# Reading an antibody interface with a phage tail completion protein

Our target is the tail completion protein of an uncultured Caudovirales phage: MTALTTEARTTLATAFTGLGYKVYSAVPNVPTPKSIVIIPDTPWILPNRIGSTLSYEVFWKVIVTVSPRNNDAAQLDSENAVDTLLAAIPNPYTFTRVGPPQLTDVGAQGTVITTEINVSVRMKE

We start from this antibody Fv, with heavy chain (HC) and light chain (LC) each numbered sequentially: VH: EVQLVESGGGLVQPGGSLRLSCAASGFTFSDYNMVWVRQAPGKGLEWVAFIDDNDAFKYYADTMKGRFTISRDNSKNTLYLQMNSLRAEDTAVYYCTRESIYTFTLDVWGQGTLVTVSS VL: DIQMTQSPSSLSASVGDRVTITCSASSSVDYVYWYQQKPGKSPKPWIYRTSSLESGVPSRFSGSGSGTDFTLTISSLQPEDFATYYCQHNQDFPETFGQGTKVEIK

In silico complex, binder last:
Amino acid sequence: MTALTTEARTTLATAFTGLGYKVYSAVPNVPTPKSIVIIPDTPWILPNRIGSTLSYEVFWKVIVTVSPRNNDAAQLDSENAVDTLLAAIPNPYTFTRVGPPQLTDVGAQGTVITTEINVSVRMKE
Amino acid sequence: EVQLVESGGGLVQPGGSLRLSCAASGFTFSDYNMVWVRQAPGKGLEWVAFIDDNDAFKYYADTMKGRFTISRDNSKNTLYLQMNSLRAEDTAVYYCTRESIYTFTLDVWGQGTLVTVSS
Amino acid sequence: DIQMTQSPSSLSASVGDRVTITCSASSSVDYVYWYQQKPGKSPKPWIYRTSSLESGVPSRFSGSGSGTDFTLTISSLQPEDFATYYCQHNQDFPETFGQGTKVEIK
């Protein structure tokens, strides 16, 4: 299962490469503007009980970070990032939820805006 | 023509202050994150500081933290580096650099401005 | 902080030689970025995201690696390739450079 989940994450990360966001495989020490981080969701993996073949559904959080601006510009930047990422989600992934943009204080470095997109993919053994 | 031009370097005594400027032209300055990089004579490249495109996020190398302040004025297409409490080891050519929005490499570099800290 | 250590610090080679420069990170990084600098000039971006050549970079250059160990290879060294090469990571702040590898004429 671990090799398949790593391949699933890598497929998602590859699909987001080249869209104007820096894609991270590991979580950086601070959230950086114009970045994408892919981490396990909660729940991360659920069994899929439809049909006779054992399968799994794997869930990821896709966190996109943009620079804060005045309220209107920050909202537009977040909307554009979400639109871009949703359009780039590769089959057979689907999105399950998009959260609202949230202001995130990163201490002495300042502030960023983060938006969470939740996605899932069905995997079979 | 995409261009970055640094200015404000010169000779300064230890403990002194200096402000570097970097004039940007040929691109939409407010779309780009910016980085200062320095190079001591005969030495390698040293990352100094980062600022995001909206002046809301900044990061400094540990040896510069508390002494240097990066800033920008998007209305003037200008990046700044305020350097305080200068030391002999701050002697270097200071480069203004632009972070690519496509590859995230430092894709445009100025010619550099020399800062010499000496008694 | 993540430290980048290049090896060798300098090398002498002849035109036509195969040259390999290594870059080791003190902890795992997703990608490294390579820059070429000639004396008296500013650095130029050369290789991005470990293995992708910047526009105008000759196909004799290649980059590879993952985790902590990365390489830049020149398959057949040309006179215009004598320069200093730097690697950089952007995994965490600060986004440090290697100390450089000077490639000189033998």

Every structure and binding outcome here is predicted by a model, with nothing measured at the bench.

## CDR-H2 and the surrounding loops

Let's begin with HC F57H, HC F104Y and LC Y31N. F57 rests against target V30, P33, V106 and Q109, F104 covers target G20, Y21 and K22, and Y31 grazes target V23. Together, the substitutions severely compromise predicted affinity. The variant cannot be placed reliably on the target, so contacts offer no explanation, and the starting design remains the current lead.

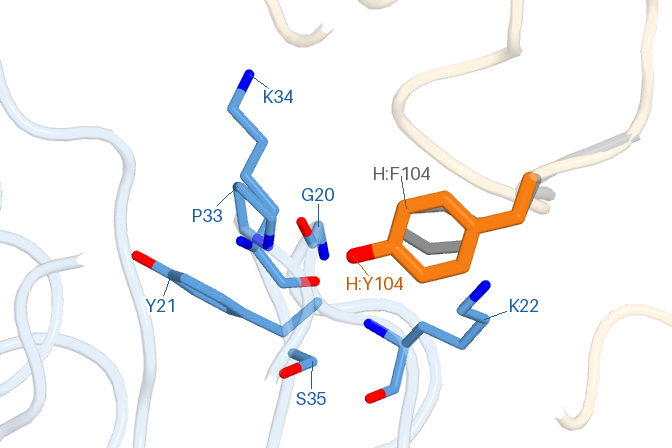
HC F104Y is overlaid on the earlier pose near target G20, Y21 and K22, with the old side chain gray, the new one orange and target residues blue. The close-ups each come from a single predicted structure, whose polar contacts are dashed; the text counts only contacts that most of the models share.

Now take HC F57I with LC Q91Y. We have just met F57's largely hydrophobic patch, and Q91 brushes target Y24, A26 and P28. Predicted binding trails far behind that of the current lead. Again there is no dependable structure, and we cannot blame either substitution alone.

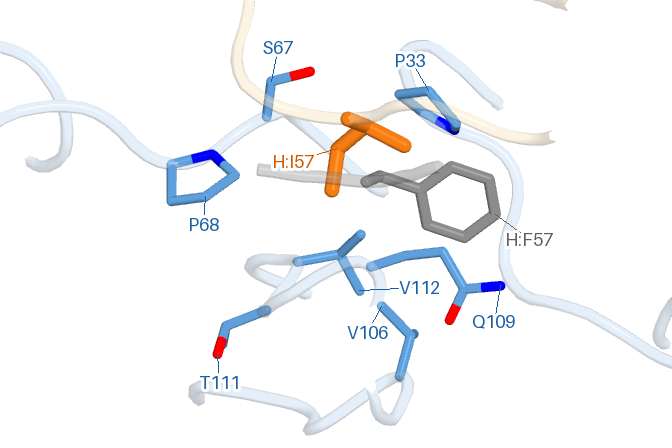
HC F57I is shown among target P33, V106 and Q109.

What about HC N33S, D52W and F104L? N33 skims target P33, D52 touches that proline and hydrogen-bonds to target S67, and F104 covers target G20 to K22. This trio likely makes a far looser binder. Its placement is uncertain, though tryptophan could plausibly crowd a site that holds a small aspartate.

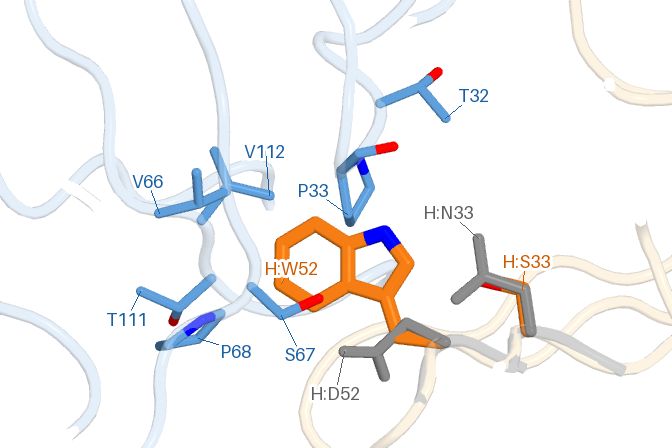
HC D52W and N33S are overlaid on the earlier pose near target P33 and S67.

Next come HC N54D, HC A56T and LC D92I. N54 hydrogen-bonds to the backbone of target P68 and touches R69, A56 meets target P68 and pairs backbones with T111, and D92 bonds to the backbone of target N29. Grafting these onto the current lead greatly loosens its modelled grip. No trustworthy complex emerges to tell us why.

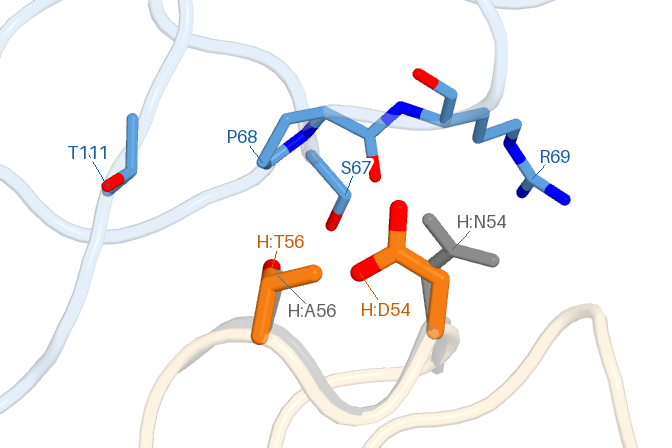
HC A56T and N54D are overlaid on the earlier pose beside target P68, R69 and T111.

## The LC loops and the target's lysines

Consider LC D30N, D92N and F93Y. D30 and D92 hydrogen-bond to the target backbone at S25 and N29, while F93 lies against target V30 and T32 and bonds through its backbone to N29. Set against the current lead, this variant's computed binding is far inferior. The changes look conservative, yet they leave no clear binding mode to interpret.

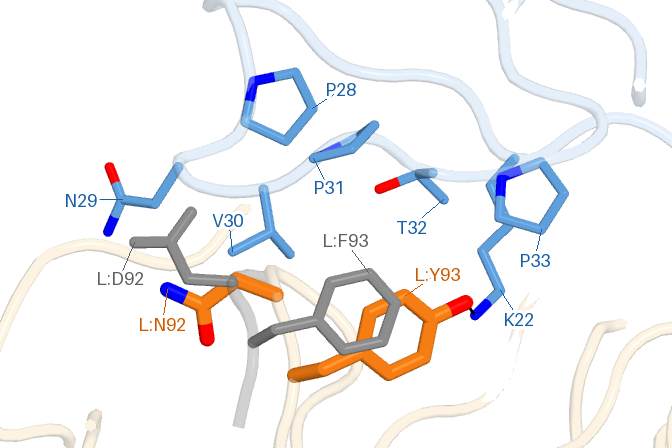
LC F93Y and D92N appear beside target N29, V30 and T32.

Now we pair LC N90D with LC F93W. N90 touches target K22 and makes a backbone hydrogen bond to it, while F93 sits along the target's N29 to T32 loop. The pair boosts predicted affinity, and we carry both forward. D90 forms a salt bridge with target K22. W93 keeps the backbone bond to target N29 and adds a hydrogen bond to T32, and LC D92 gains one to target N29. Both charge pairing and an aromatic ring that can donate a hydrogen bond may help.

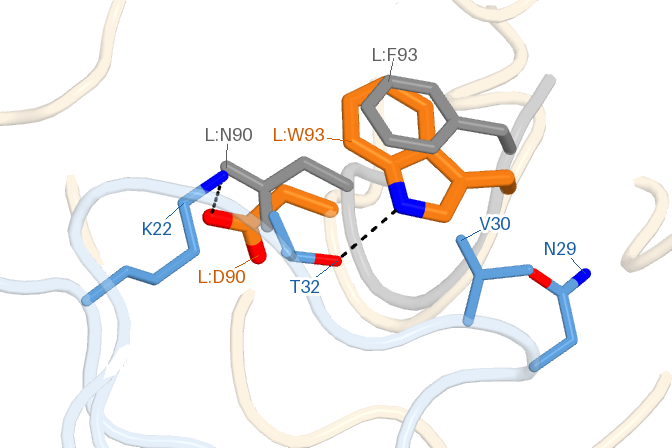
LC F93W and N90D are shown with target K22, N29 and T32.

Our next variant carries HC S30I, HC D53E and LC D30R. S30 just reaches target R69, D53 salt-bridges target K34 and R69 and bonds to S67, and D30 holds target S25. Predicted binding surpasses that of the current lead, so all three stay. I30 makes no lasting contact, E53 keeps the bridge to target K34, and R30 lies along target K22 and Y24, bonding to the V23 backbone. HC N54 gains hydrogen bonds to target S67, but LC D90's salt bridge drops out of this model. With such mixed changes, the contacts don't clearly explain the gain.

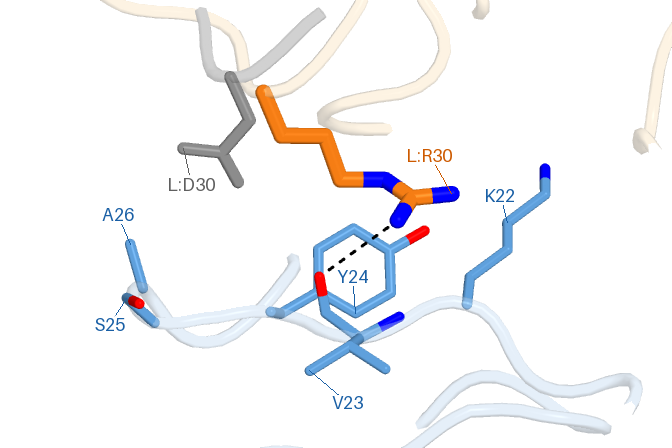
LC D30R is shown beside target K22, V23 and Y24.

Then we have HC N33D, LC R30D and LC Y31R. N33 only brushes target K34, R30 spans target K22 to Y24, and Y31 grazes target T17. These likely make a tighter binder, and the variant becomes the current lead. D33 salt-bridges target K34, the restored D30 regains its bonds to target S25, and R31 takes over the bond to the target's V23 backbone. We might infer that moving the arginine along lets the loop hold both sites, while the lysine gains another acidic partner.

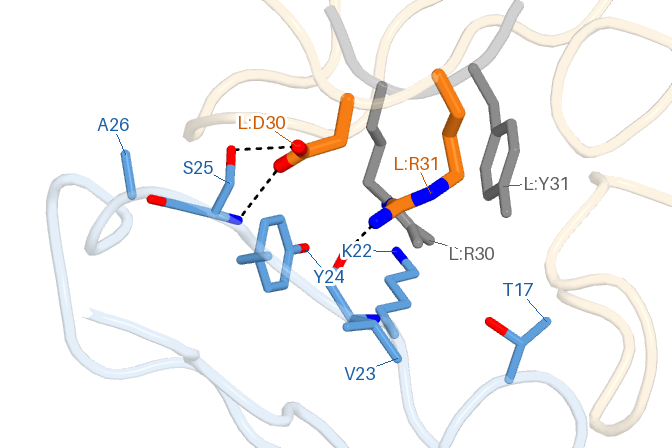
LC R30D and Y31R appear with target T17, V23, Y24 and S25.

## Around target P33, S67 and Q109

Let's try HC D33W, HC N54E and LC W93S. D33 pairs with target K34, N54 engages target S67, P68 and R69, and W93 bonds to target N29 and T32. Adding these to the current lead loosens its predicted grip. W33 spreads over target K22 and T32 to K34, E54 salt-bridges target R69, and S93 touches target V30. These contacts apparently cannot repay the lost polar ones, including CDR-H2's backbone bonds to target Q109 and T111.

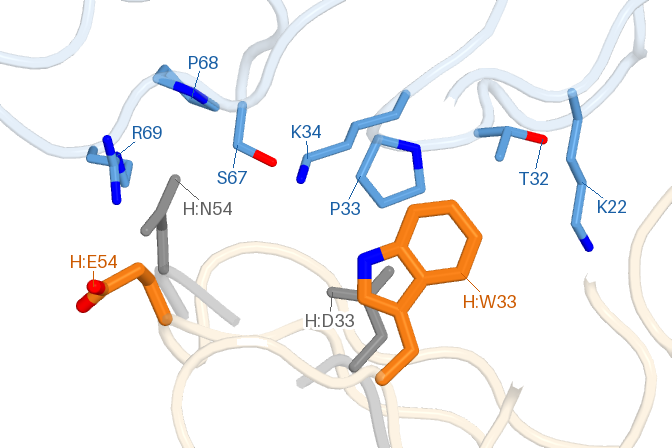
HC N54E and D33W are shown with target K34, S67 and R69.

Suppose we make HC F57A and F104L, replacing the rings on target V30, P33, V106 and Q109 and on target G20 to K22. Compared with the current lead, modelled binding is inferior. A57 reaches only target P33, L104 only target K22, and HC K58 loses its backbone bond to target Q109. The smaller side chains probably leave too much surface uncovered.

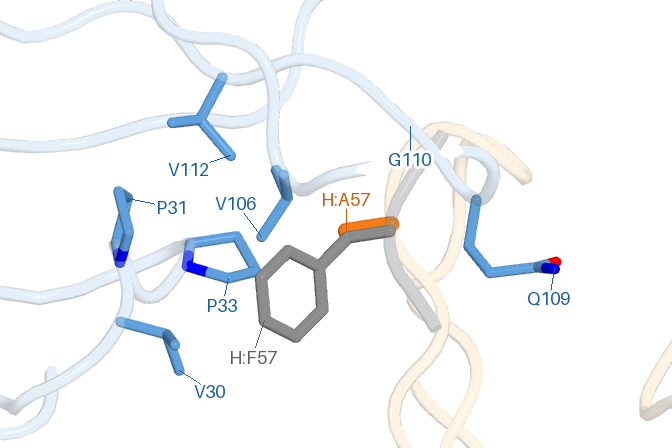
HC F57A is shown among target V30, P33, V106 and Q109.

Now consider HC D52F and LC D90L. In the current lead, D52 hydrogen-bonds to target S67, while D90 salt-bridges target K22 and bonds through its backbone to Y24. The substitutions compromise predicted affinity. F52 settles against target P33 and K34, L90 hardly reaches its old partners, and HC N54 loses contacts along target S67 to R69. Hydrophobic bulk seems a poor exchange for these polar bonds.

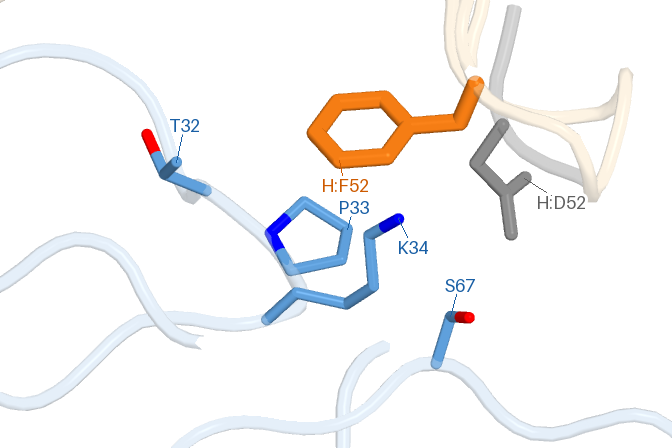
HC D52F appears beside target P33, K34 and S67.

Here are HC D31G, N54L and F57N. D31 skims target K34, N54 hydrogen-bonds to target S67 and P68, and F57 fills its usual patch. The result is likely a much looser binder. G31 has no stable contact, L54 touches only target R69, and N57 touches target P33 and bonds to the T111 backbone, which HC A56 releases. Leucine's side chain cannot hydrogen-bond and asparagine offers little hydrophobic surface, so both may be mismatched.

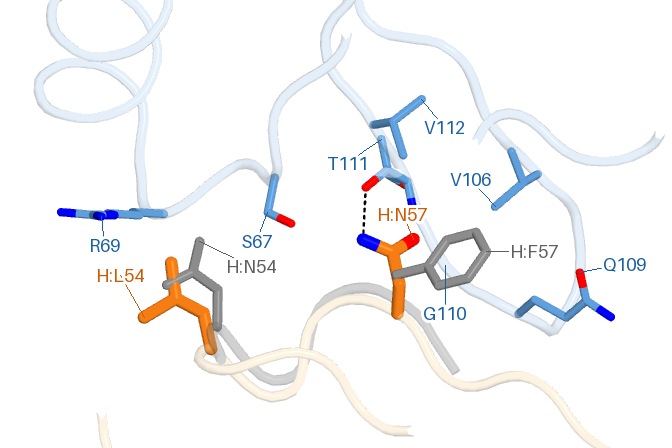
HC F57N and N54L are shown with target S67, R69, V106 and T111.

What happens with HC F57W, HC K58F and LC Q91F? F57 occupies that same patch, K58 pairs backbones with target Q109, and Q91 leans on target Y24. Grafting them on leaves the predicted grip about unchanged, and we keep the current lead. W57 covers target V30, T32, P33 and Q109 and bonds to the P31 backbone. F58 loses its backbone pairing, and F91 shifts to target A26. Gains and losses may roughly cancel.

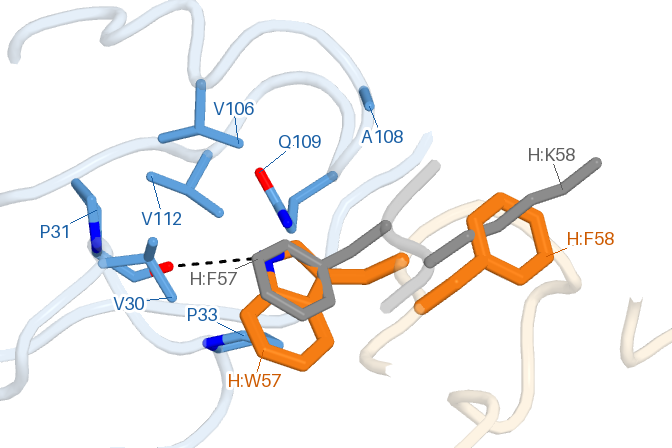
HC F57W and K58F appear with target V30, P31, P33 and Q109.

We turn to HC A56N, HC F104L and LC Q91D. A56 meets target P68 and T111, F104 covers target G20 to K22, and Q91 touches target Y24. Set beside the current lead, this variant's computed binding is inferior. N56 keeps the backbone bond to target T111 and adds a bond to P68, but L104 loses target Y21 and D91 scarcely reaches target Y24. Thinner packing along that stretch may be the cost.

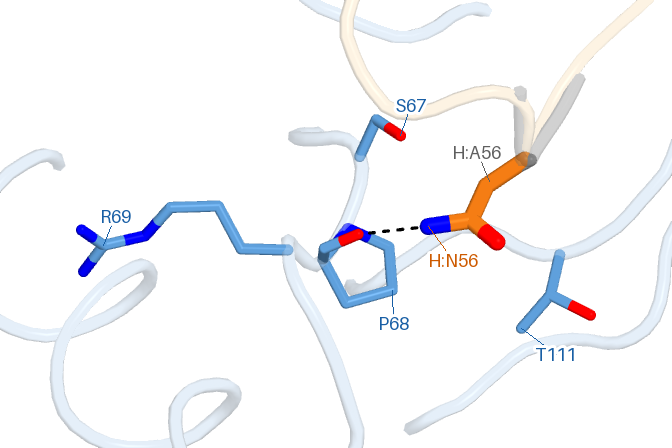
HC A56N is shown near target P68 and T111.

## CDR-L1 and the other acidic contacts

Take HC D33N, LC D30S and LC D90N. These aspartates respectively bridge target K34, hydrogen-bond to target S25 and bridge target K22. Against the current lead, predicted binding is far inferior. N33 and S30 make only glancing contact, and N90 keeps just its backbone bond to target Y24. Asparagine preserves aspartate's size, so lost charge is a likely cause, though the lost S25 bonds may contribute.

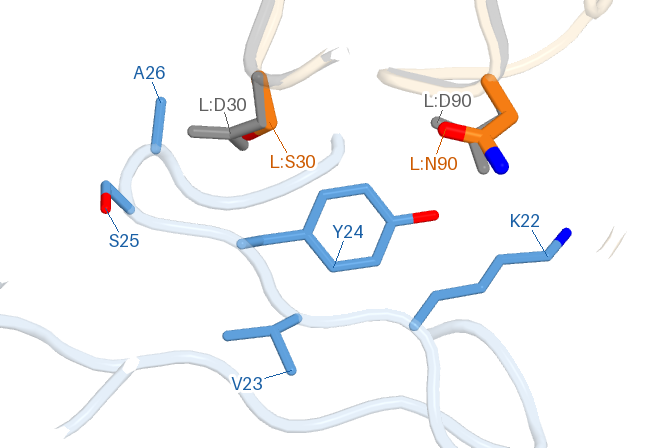
LC D30S and D90N appear with target K22, Y24 and S25.

Now combine HC F57A, LC D30Y and LC D92E. F57 covers the patch around target P33, D30 holds target Y24 and S25, and D92 bonds to target N29. The substitutions sharply compromise predicted affinity, and no reliable arrangement emerges. F57A appeared in a milder loss earlier, which suggests that the LC changes add harm.

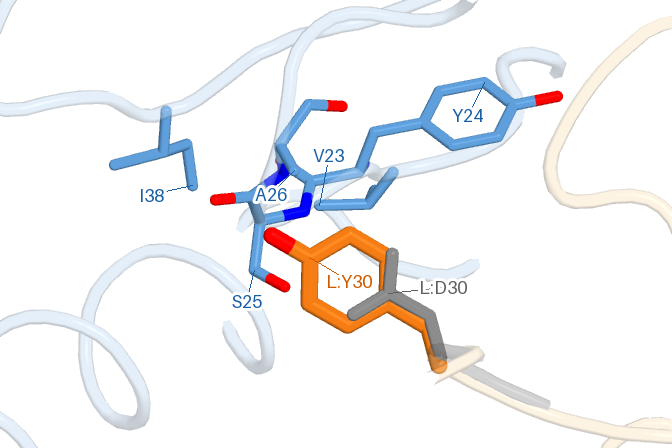
LC D30Y is overlaid on the earlier pose near target Y24 and S25.

## The interface as a whole

Our best design carries HC S30I, N33D and D53E with LC Y31R, N90D and F93W, and is predicted to bind far better than the start: VH: EVQLVESGGGLVQPGGSLRLSCAASGFTFIDYDMVWVRQAPGKGLEWVAFIDENDAFKYYADTMKGRFTISRDNSKNTLYLQMNSLRAEDTAVYYCTRESIYTFTLDVWGQGTLVTVSS VL: DIQMTQSPSSLSASVGDRVTITCSASSSVDRVYWYQQKPGKSPKPWIYRTSSLESGVPSRFSGSGSGTDFTLTISSLQPEDFATYYCQHDQDWPETFGQGTKVEIK

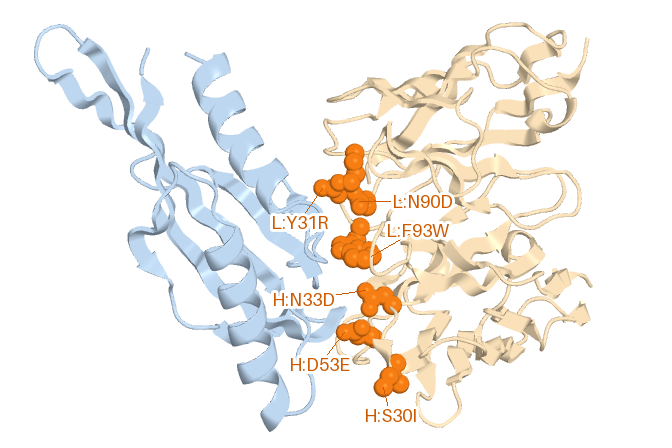
The whole complex shows the target in pale blue and the binder in pale orange, with side chains that differ from the start as orange spheres.

So what does this target want? Our substitutions came in groups, so single positions remain inferences. The predictions favor acids around the target's basic residues: HC D33 and E53 at target K34, with E53 also reaching R69, and LC D90, LC E95 and HC E99 at target K22.

They favor aromatic rings at HC 57, HC 104 and LC 93, covering the target around P33, Y21 and T32 respectively. They also favor hydrogen bonding from HC D52 and N54 to target S67, and from LC D30, R31 and D92 to target S25, V23 and N29, with the backbone at HC 56 and 58 paired to target T111 and Q109.

What they advise against is shrinking those rings, neutralizing the acids that face the lysines, or trading short polar side chains at these sites for hydrophobic bulk.